# Substitutions in a minibinder against an N-acetyltransferase domain-containing protein

Target, an N-acetyltransferase domain-containing protein: MEFKLITYFDESYIDSIYETYQSVGWLKHDKDKIRKIFENSTHVVFAIYDNKVIGFARALSDGVFNAAIYDVVVNKDFQNNQIGMHMLEHILKEIGSLSCIHLISTIDNLEFYQKAGFKKLKTGMVIYQDKRLTDTYTE

Starting binder: NQRPVPLPRQLMRKLVVIFGQFELEAEELGDEALAQVQTRMRRMAQRRKRQAGADAETVTVTADELAQMLAGLAEGIPAHAEYKRRQ

Co-folded model of the target and the binder:
């Protein structure tokens, strides 16, 4: 399928960005929060199809040593079309060469990130405010 | 010139979009030098918005940065007109 990538947050797409979060069950992302997180991100990418955002990714980087990637999301109806990999490759290119680019993957997405060249990290540490997430995702 | 110039946040939001559009249009026209200018201006505008914080009503740039953004707009406008003619 044919889609386009943009590297800036265009607020006119806020409705389809919201719908894309909703499609994957991320129900806490209201439009005000969406605006804030994308405007605070150092790097963003959006996949556009039929004048709507159907996927995105964002990153926080110091531009010197480290970046963290967040919210690699593809609208549920458009998954398995290589959109996630294209977005990931694009944002990694924009971030550039750094000492460390990392993320926290869900268990179901580990193979996707390994295909993009990520390796499992032996020393990950996390605090989740929601005890359910702690119980689910930590040892 | 490093003199601080406060700009409305909504103007900076529009400039990010404009430079991003000019960047893509320059790429499609095959004008790599223009695309690089638009990329630099988009990144500058994004950075200044981020530094100001999401709730700030103004975004401060330097006078030199404002001049650069105005020059970037002036460079992008003719290519934008050409791009639109081809559509």
């Amino acid at each position: 399928m044919e889609f386009k990538l943009i590297t800036y947050f265009d607020e006119s797409y806020i409705d389809s960005i919201y719908e894309t979060y909703q499609s994957v069950g991320w129900l806490k992302h209201d439009k005000d929060k969406i605006r804030k997180i994308f405007e605070n991100s150092t790097h963003v990418v959006f996949a556009i199809y039929d004048n709507k955002v159907i996927g995105f990714a964002r990153a926080l980087s110091d531009g010197v040593f480290n970046a963290a990637i967040y919210d690699v999301v593809v609208n549920k109806d458009f998954q398995n079309n290589q959109i996630g990999m294209h977005m990931l490759e694009h944002i990694l290119k924009e971030i550039g060469s750094l000492s460390c680019i990392h993320l926290i993957s869900t268990i179901d997405n580990l193979e996707f990130y390994q295909k993009a060249g990520f390796k499992k990290l032996k020393t990950g540490m996390v605090i989740y405010q929601d005890k359910r997430l702690t119980d689910t995702y930590t040892e | 010139n490093q003199r601080p110039v406060p700009l409305p946040r909504q103007l900076m939001r529009k400039l990010v979009v404009i430079f991003g559009q000019f960047e893509l249009e320059a790429e499609e026209l095959g004008d790599e030098a223009l695309a690089q200018v638009q990329t630099r201006m988009r990144r500058m505008a994004q950075r200044r918005k981020r530094q100001a914080g999401a709730d700030a009503e103004t975004v401060t740039v330097t006078a030199d940065e404002l001049a650069q953004m105005l020059a970037g707009l002036a460079e992008g406008i003719p290519a934008h007109a050409e791009y639109k003619r081809r559509q």

All structures and binding effects described here are computed, not measured.

(1) The first design carries R9K/V17A/E23Y. In the starting binder, the current lead, R9 forms a salt bridge with target E39, V17 rests against target Y8 and D10, and E23 grazes target T7. Relative to that lead, the substitutions make a far poorer predicted binder. No reliable pose emerges, and their effects cannot be separated.

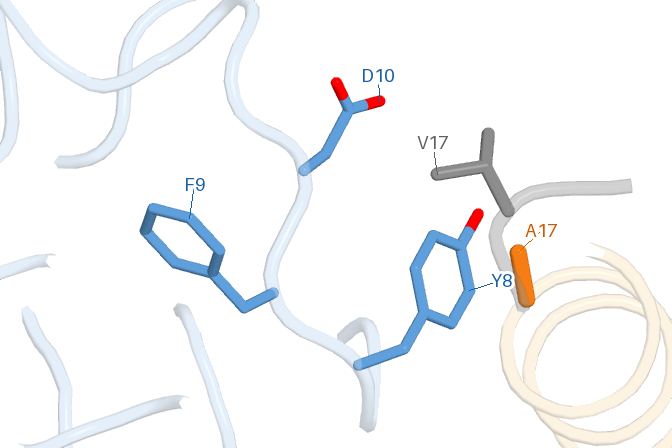
V17A beside target Y8, F9 and D10, with the old side chain gray, the new one orange and target residues blue. These views use one predicted model apiece and draw its polar contacts as dashes; the description keeps to bonds found in a majority of the models.

(2) R9F alone replaces the helix 1 arginine that pairs with target E39. The predicted hold on the target loosens. The binding mode is uncertain, but phenylalanine cannot form a salt bridge, which probably explains the loss.

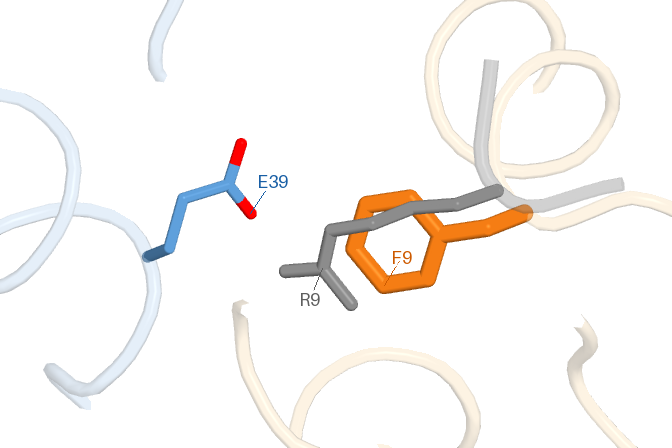
R9F beside target E39.

(3) L24Q/R50H changes a leucine that skims target L5, I6 and Y8 and an arginine lying against target N40 and T42. Predicted binding is about level with the current lead, which is retained. Binder Q24 hydrogen-bonds to target K4, while H50 bonds to the target N40 backbone and still meets T42. Packing is both gained and lost elsewhere, so the changes may cancel.

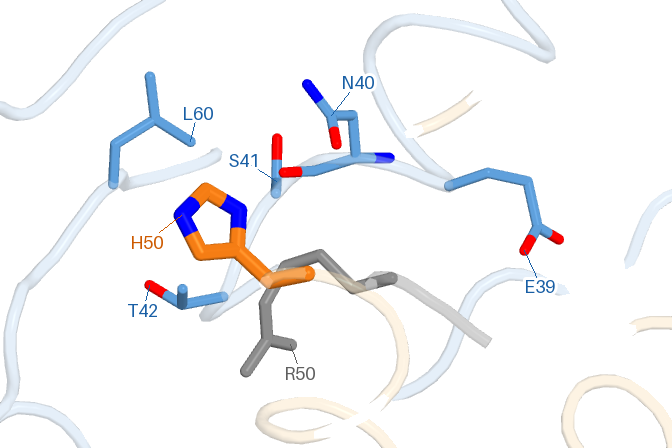
R50H near target N40, S41 and T42.

(4) Q46E alters a helix 2 glutamine in marginal contact with target T7, Y8 and F9. Modelled target engagement improves greatly, and this design becomes the current lead. E46 itself only brushes target T7 and Y8, but binder R50 gains a hydrogen bond to the target S41 backbone. The glutamate sits one helical turn from R50, so its negative charge may help orient that arginine.

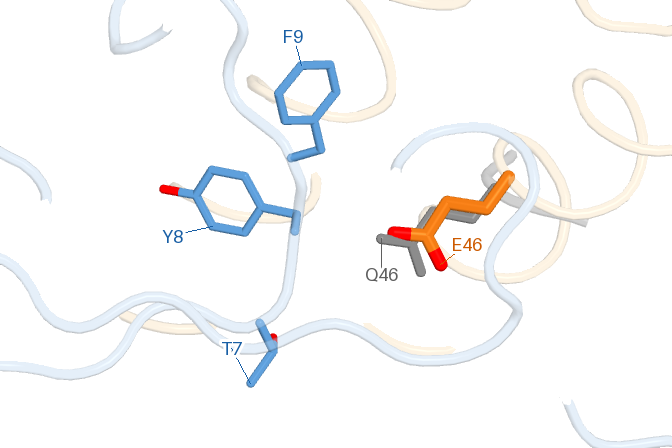
Q46E beside target T7, Y8 and F9.

(5) Q10H/L24F replaces a glutamine just touching target E11 and a leucine now packed against target I6. This form is predicted to perform far worse than the current lead. It has no dependable pose; the phenyl ring may crowd the target strand, but neither substitution is isolated.

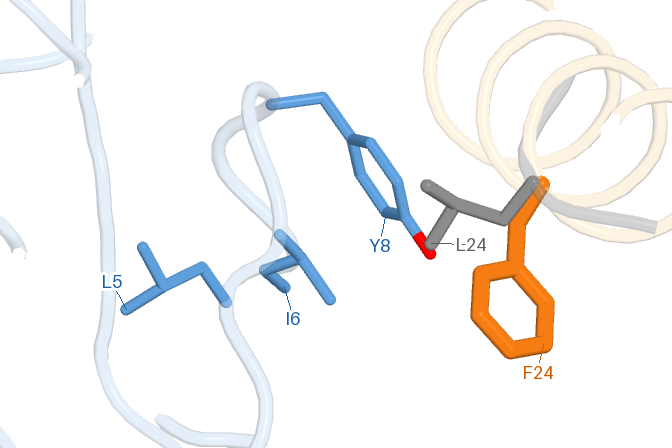
L24F, overlaid on the earlier design's pose, near target L5, I6 and Y8.

(6) V17P/Q21E/L24Q changes helix 1 residues that meet target D10, Y8 (faintly) and I6, respectively. The result is a poorer predicted binder than the current lead. Binder Q24 hydrogen-bonds to target K4 and the L5 backbone, and P17 contacts target Y8 and D10. However, binder R42 loses both hydrogen bonds to target T7, and R50 its bond to target S41. These losses plausibly outweigh the gains.

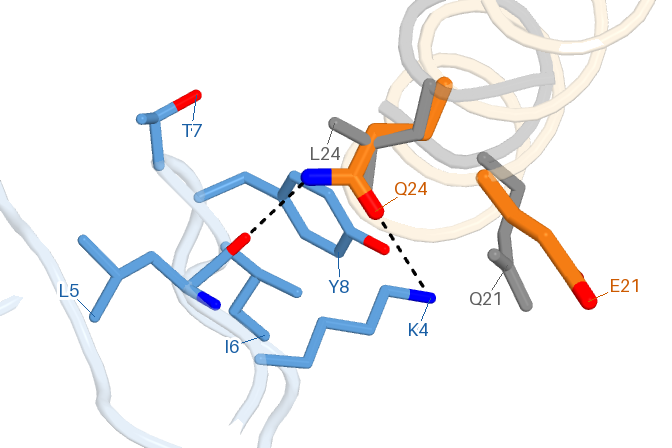
L24Q and Q21E along target residues K4 to Y8.

(7) T39R lengthens a binder side chain on helix 2 that has no stable target contact. The expected hold is neither clearly tighter nor looser, so the lead stands. Binder R39 forms a salt bridge with target E94 while binder R43 loses its own, suggesting that one arginine simply stands in for the other.

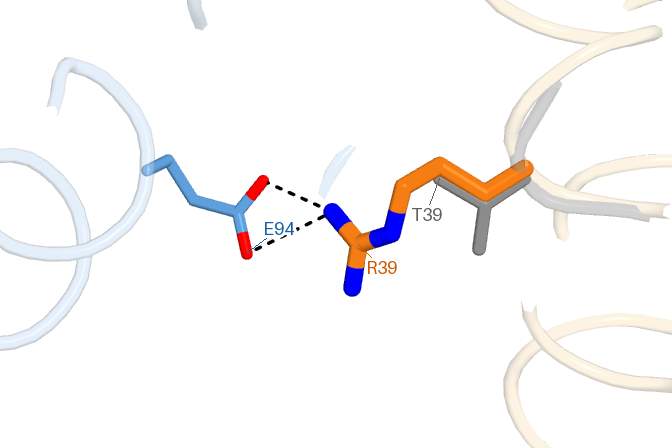
T39R beside target E94.

(8) R43Q neutralizes the arginine that pairs with target E94 in the current lead. Computed binding is far worse than the lead's. Q43 makes no lasting target contact, and binder R42 loses its bond to the target T7 backbone. Together with design 7, this suggests that target E94 needs a positive partner, which either binder position 39 or 43 can supply.

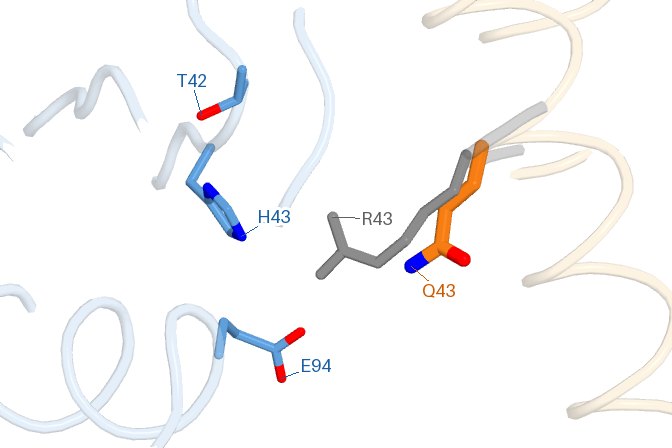
R43Q near target T42, H43 and E94.

(9) In V17A/R42P/R43H, the valine lies against target D10, R42 hydrogen-bonds to target T7 and packs against T7 and Y8, and R43 pairs with target E94. Predicted engagement falls sharply. The complex cannot be placed confidently. Likely causes are the loss of two interface arginines and the entry into helix 2 of proline, which lacks the backbone NH used in helical hydrogen bonds.

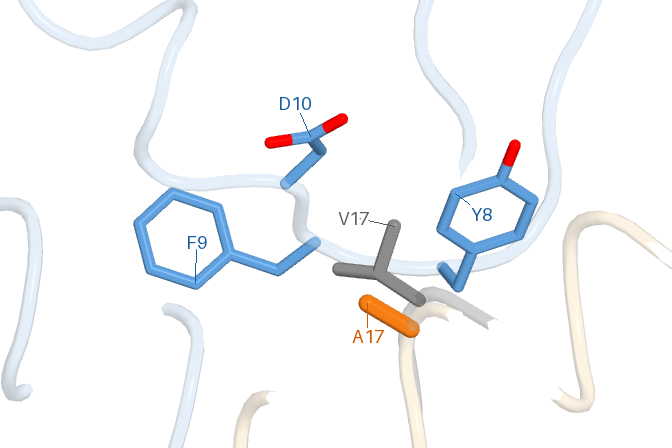
V17A, overlaid on the earlier design's pose, near target Y8, F9 and D10.

(10) R13A/G20I/R43F replaces the arginines paired with target E39 and E94 and a glycine that scarcely reaches target Y8. In the model, this form performs far worse than the current lead. No convincing pose is found. Removing charge from both helices is a likely cause, though the bulk of I20 could contribute.

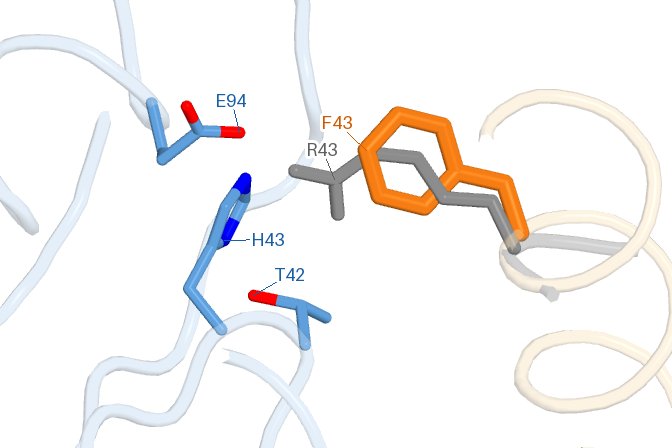
R43F, overlaid on the earlier design's pose, near target T42, H43 and E94.

(11) Q21E/E46Q adds an acid where Q21 grazes target Y8 and restores glutamine at position 46, beside target T7 and Y8. The pair makes a far poorer predicted binder than the current lead. Binder E21 sits near the like charge of target D10, and binder R50 loses its bond to the target S41 backbone. The reversal agrees with design 4, although repulsion at E21 may add to it.

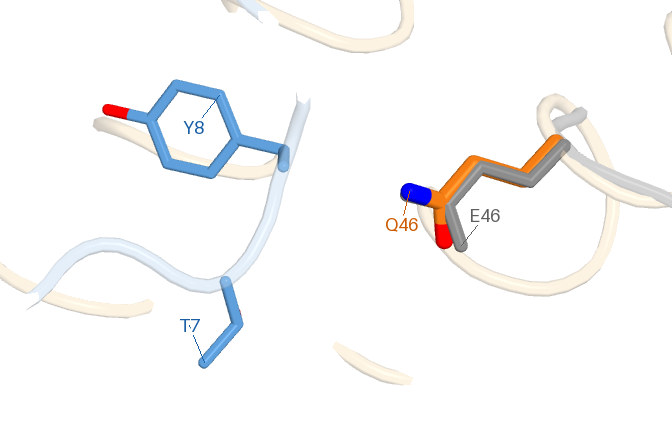
E46Q beside target T7 and Y8.

(12) L24Q/T39R/Q68E changes the leucine against target I6 and two binder residues without persistent target contacts. The predicted hold tightens, and all three substitutions pass into the new lead. Q24 hydrogen-bonds to the target L5 backbone, R39 takes over target E94 from R43, and E68 on helix 3 stays out of contact. An amide suits exposed strand backbone, but L24Q brings no net gain in designs 3 and 6, and T39R alone is about neutral. The benefit may come from the combination or indirectly from Q68E.

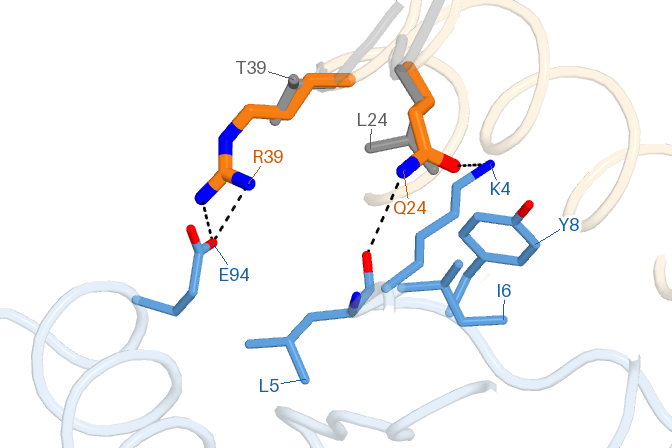
L24Q and T39R with target K4, L5, I6, Y8 and E94.

(13) V17I/R39N/A54V enlarges the binder residues resting on target D10 and K36 and replaces the arginine now paired with target E94. Predicted binding is worse than that of the current lead. I17 adds contact with target Y8 and V54 stays against target K36, but N39 has no stable partner. The lost salt bridge is the likeliest cause, though it is not tested alone.

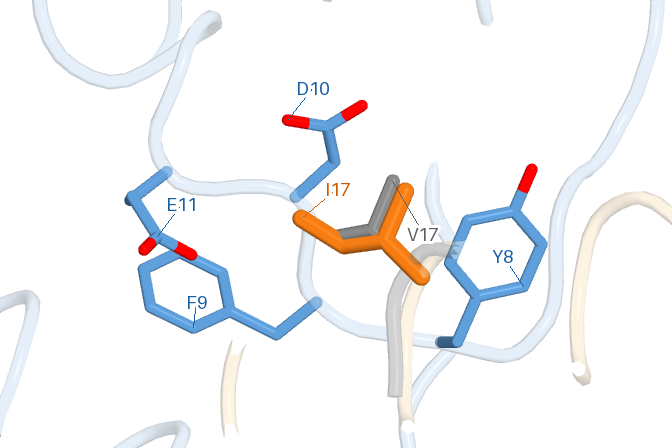
V17I near target Y8, F9, D10 and E11.

(14) L29S changes a helix 1 leucine that does not consistently touch the target. Computed engagement is comparable to the current lead, and the substitution is not kept. S29 also makes no regular contact, which probably explains the tolerance.

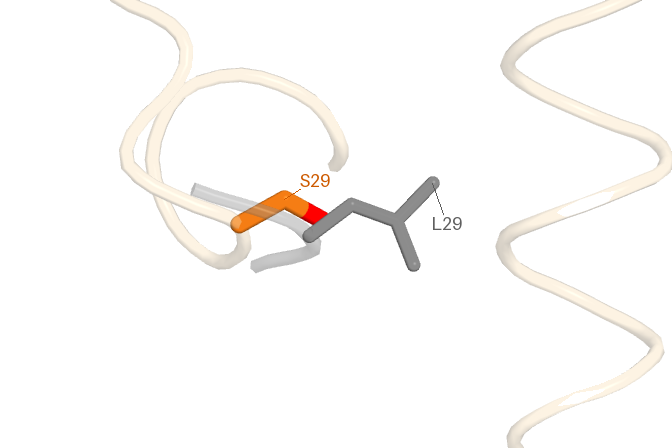
L29S, with no target residue close enough to be drawn.

(15) R13P replaces an arginine that both packs against target E39 and forms a salt bridge with it. This form is expected to perform far worse than the current lead. Its pose is unresolved. Proline removes the charge and probably distorts helix 1, and either could account for the loss.

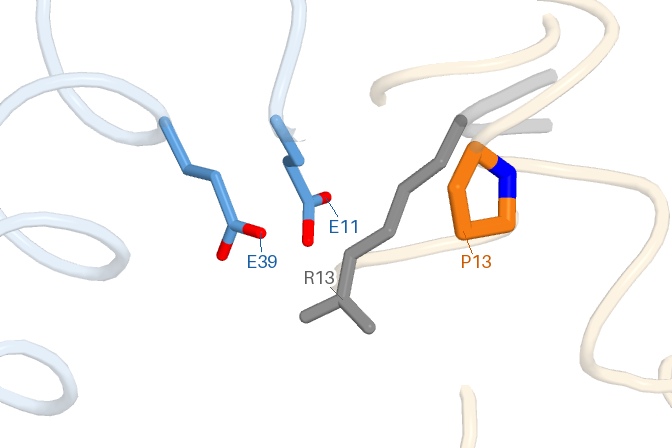
R13P near target E11 and E39.

(16) E46K/A54S reverses the binder charge beside target T7 and Y8 and adds a hydroxyl to the loop alanine against target K36. The modelled hold is far looser. No trustworthy pose is available, but lysine may repel the nearby binder residues R42 and R50, consistent with the preference for glutamate in designs 4 and 11. A contribution from A54S cannot be excluded.

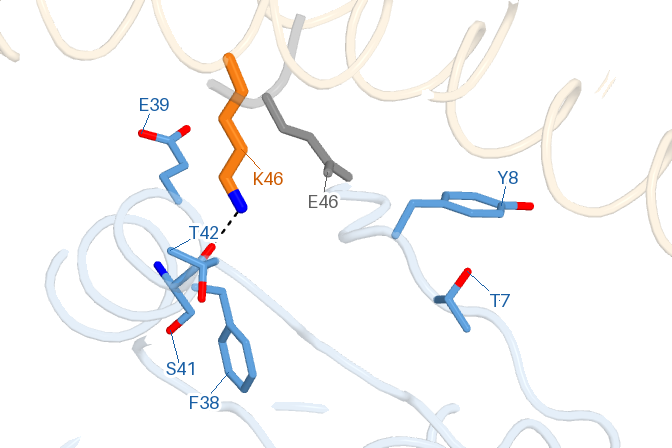
E46K near target T7, Y8, F38, E39, S41 and T42.

(17) P6R/K49M changes a binder strand proline with no sustained target contact and a helix 2 lysine salt-bridged to target E39. The pair makes a better predicted binder and gives the new lead. M49 packs against target E39, while R6 remains off the interface. Packing may suffice because binder R9 and R13 already balance that glutamate, and R6 may offer long-range attraction to the acidic site. Neither substitution can be credited alone.

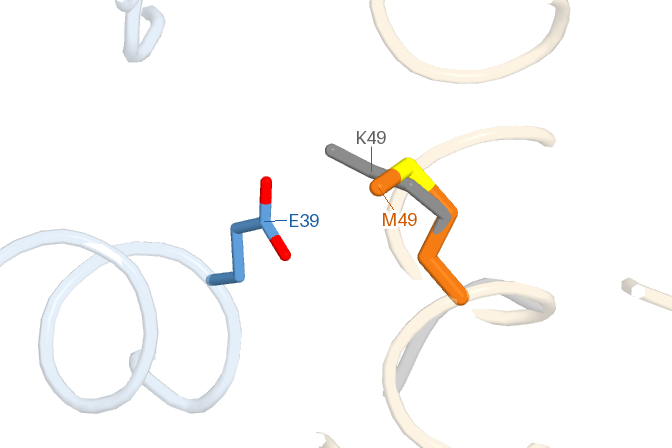
K49M beside target E39.

(18) R9H replaces one of the arginines still paired with target E39. Predicted binding falls below that of the current lead. H9 keeps only a hydrogen bond to that glutamate; binder R13 gains a salt bridge to target E11, while binder Q10 loses its hydrogen bond there. As with R9F, a shorter, largely uncharged side chain appears to be a poor substitute for arginine.

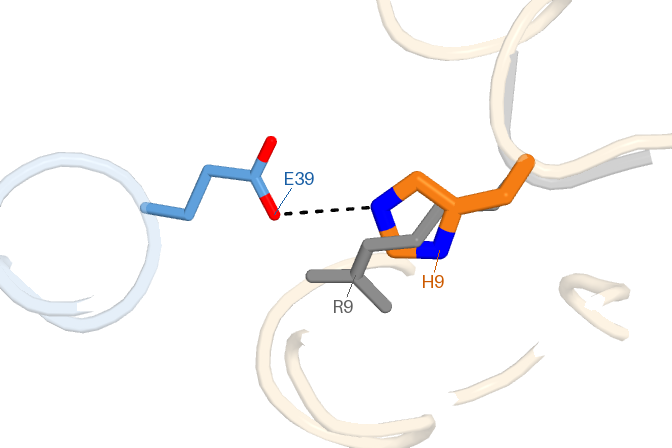
R9H beside target E39.

The best design overall is design 17, which carries P6R/L24Q/T39R/Q46E/K49M/Q68E. It has a confidently modelled interface and is predicted to bind far better than the starting binder.

Final binder: NQRPVRLPRQLMRKLVVIFGQFEQEAEELGDEALAQVQRRMRRMAERRMRQAGADAETVTVTADELAEMLAGLAEGIPAHAEYKRRQ

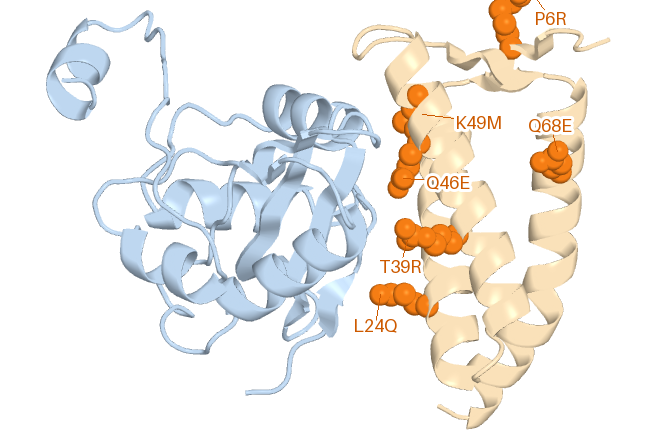
The whole final complex, with the target pale blue, the binder pale orange and side chains that differ from the start shown as orange spheres.

The predictions favor a binder that meets the target's glutamates with long, positive side chains: R9 and R13 for target E39, and an arginine at binder position 39 or 43 for target E94. They also favor hydrogen bonds to exposed target backbone, from binder R42 to T7, R50 to S41 and, less certainly, Q24 to L5. Glutamate at binder position 46 gives the clearest single gain, perhaps by positioning R50. The rest of the modelled interface includes packing of binder V17, M49 and A54 against target D10, E39 and K36, respectively, and polar links from binder Q10, R43 and D55 to target E11, the T42 backbone and K36.

The predictions disfavor leaving target E94 without a positive partner, neutralizing binder position 9, and placing glutamine or, probably, lysine at position 46. Every design with a new proline in an interface helix also fares worse. An acid at binder position 21 and bulky residues at 20 or 24 are suspect, although these appear only alongside other substitutions.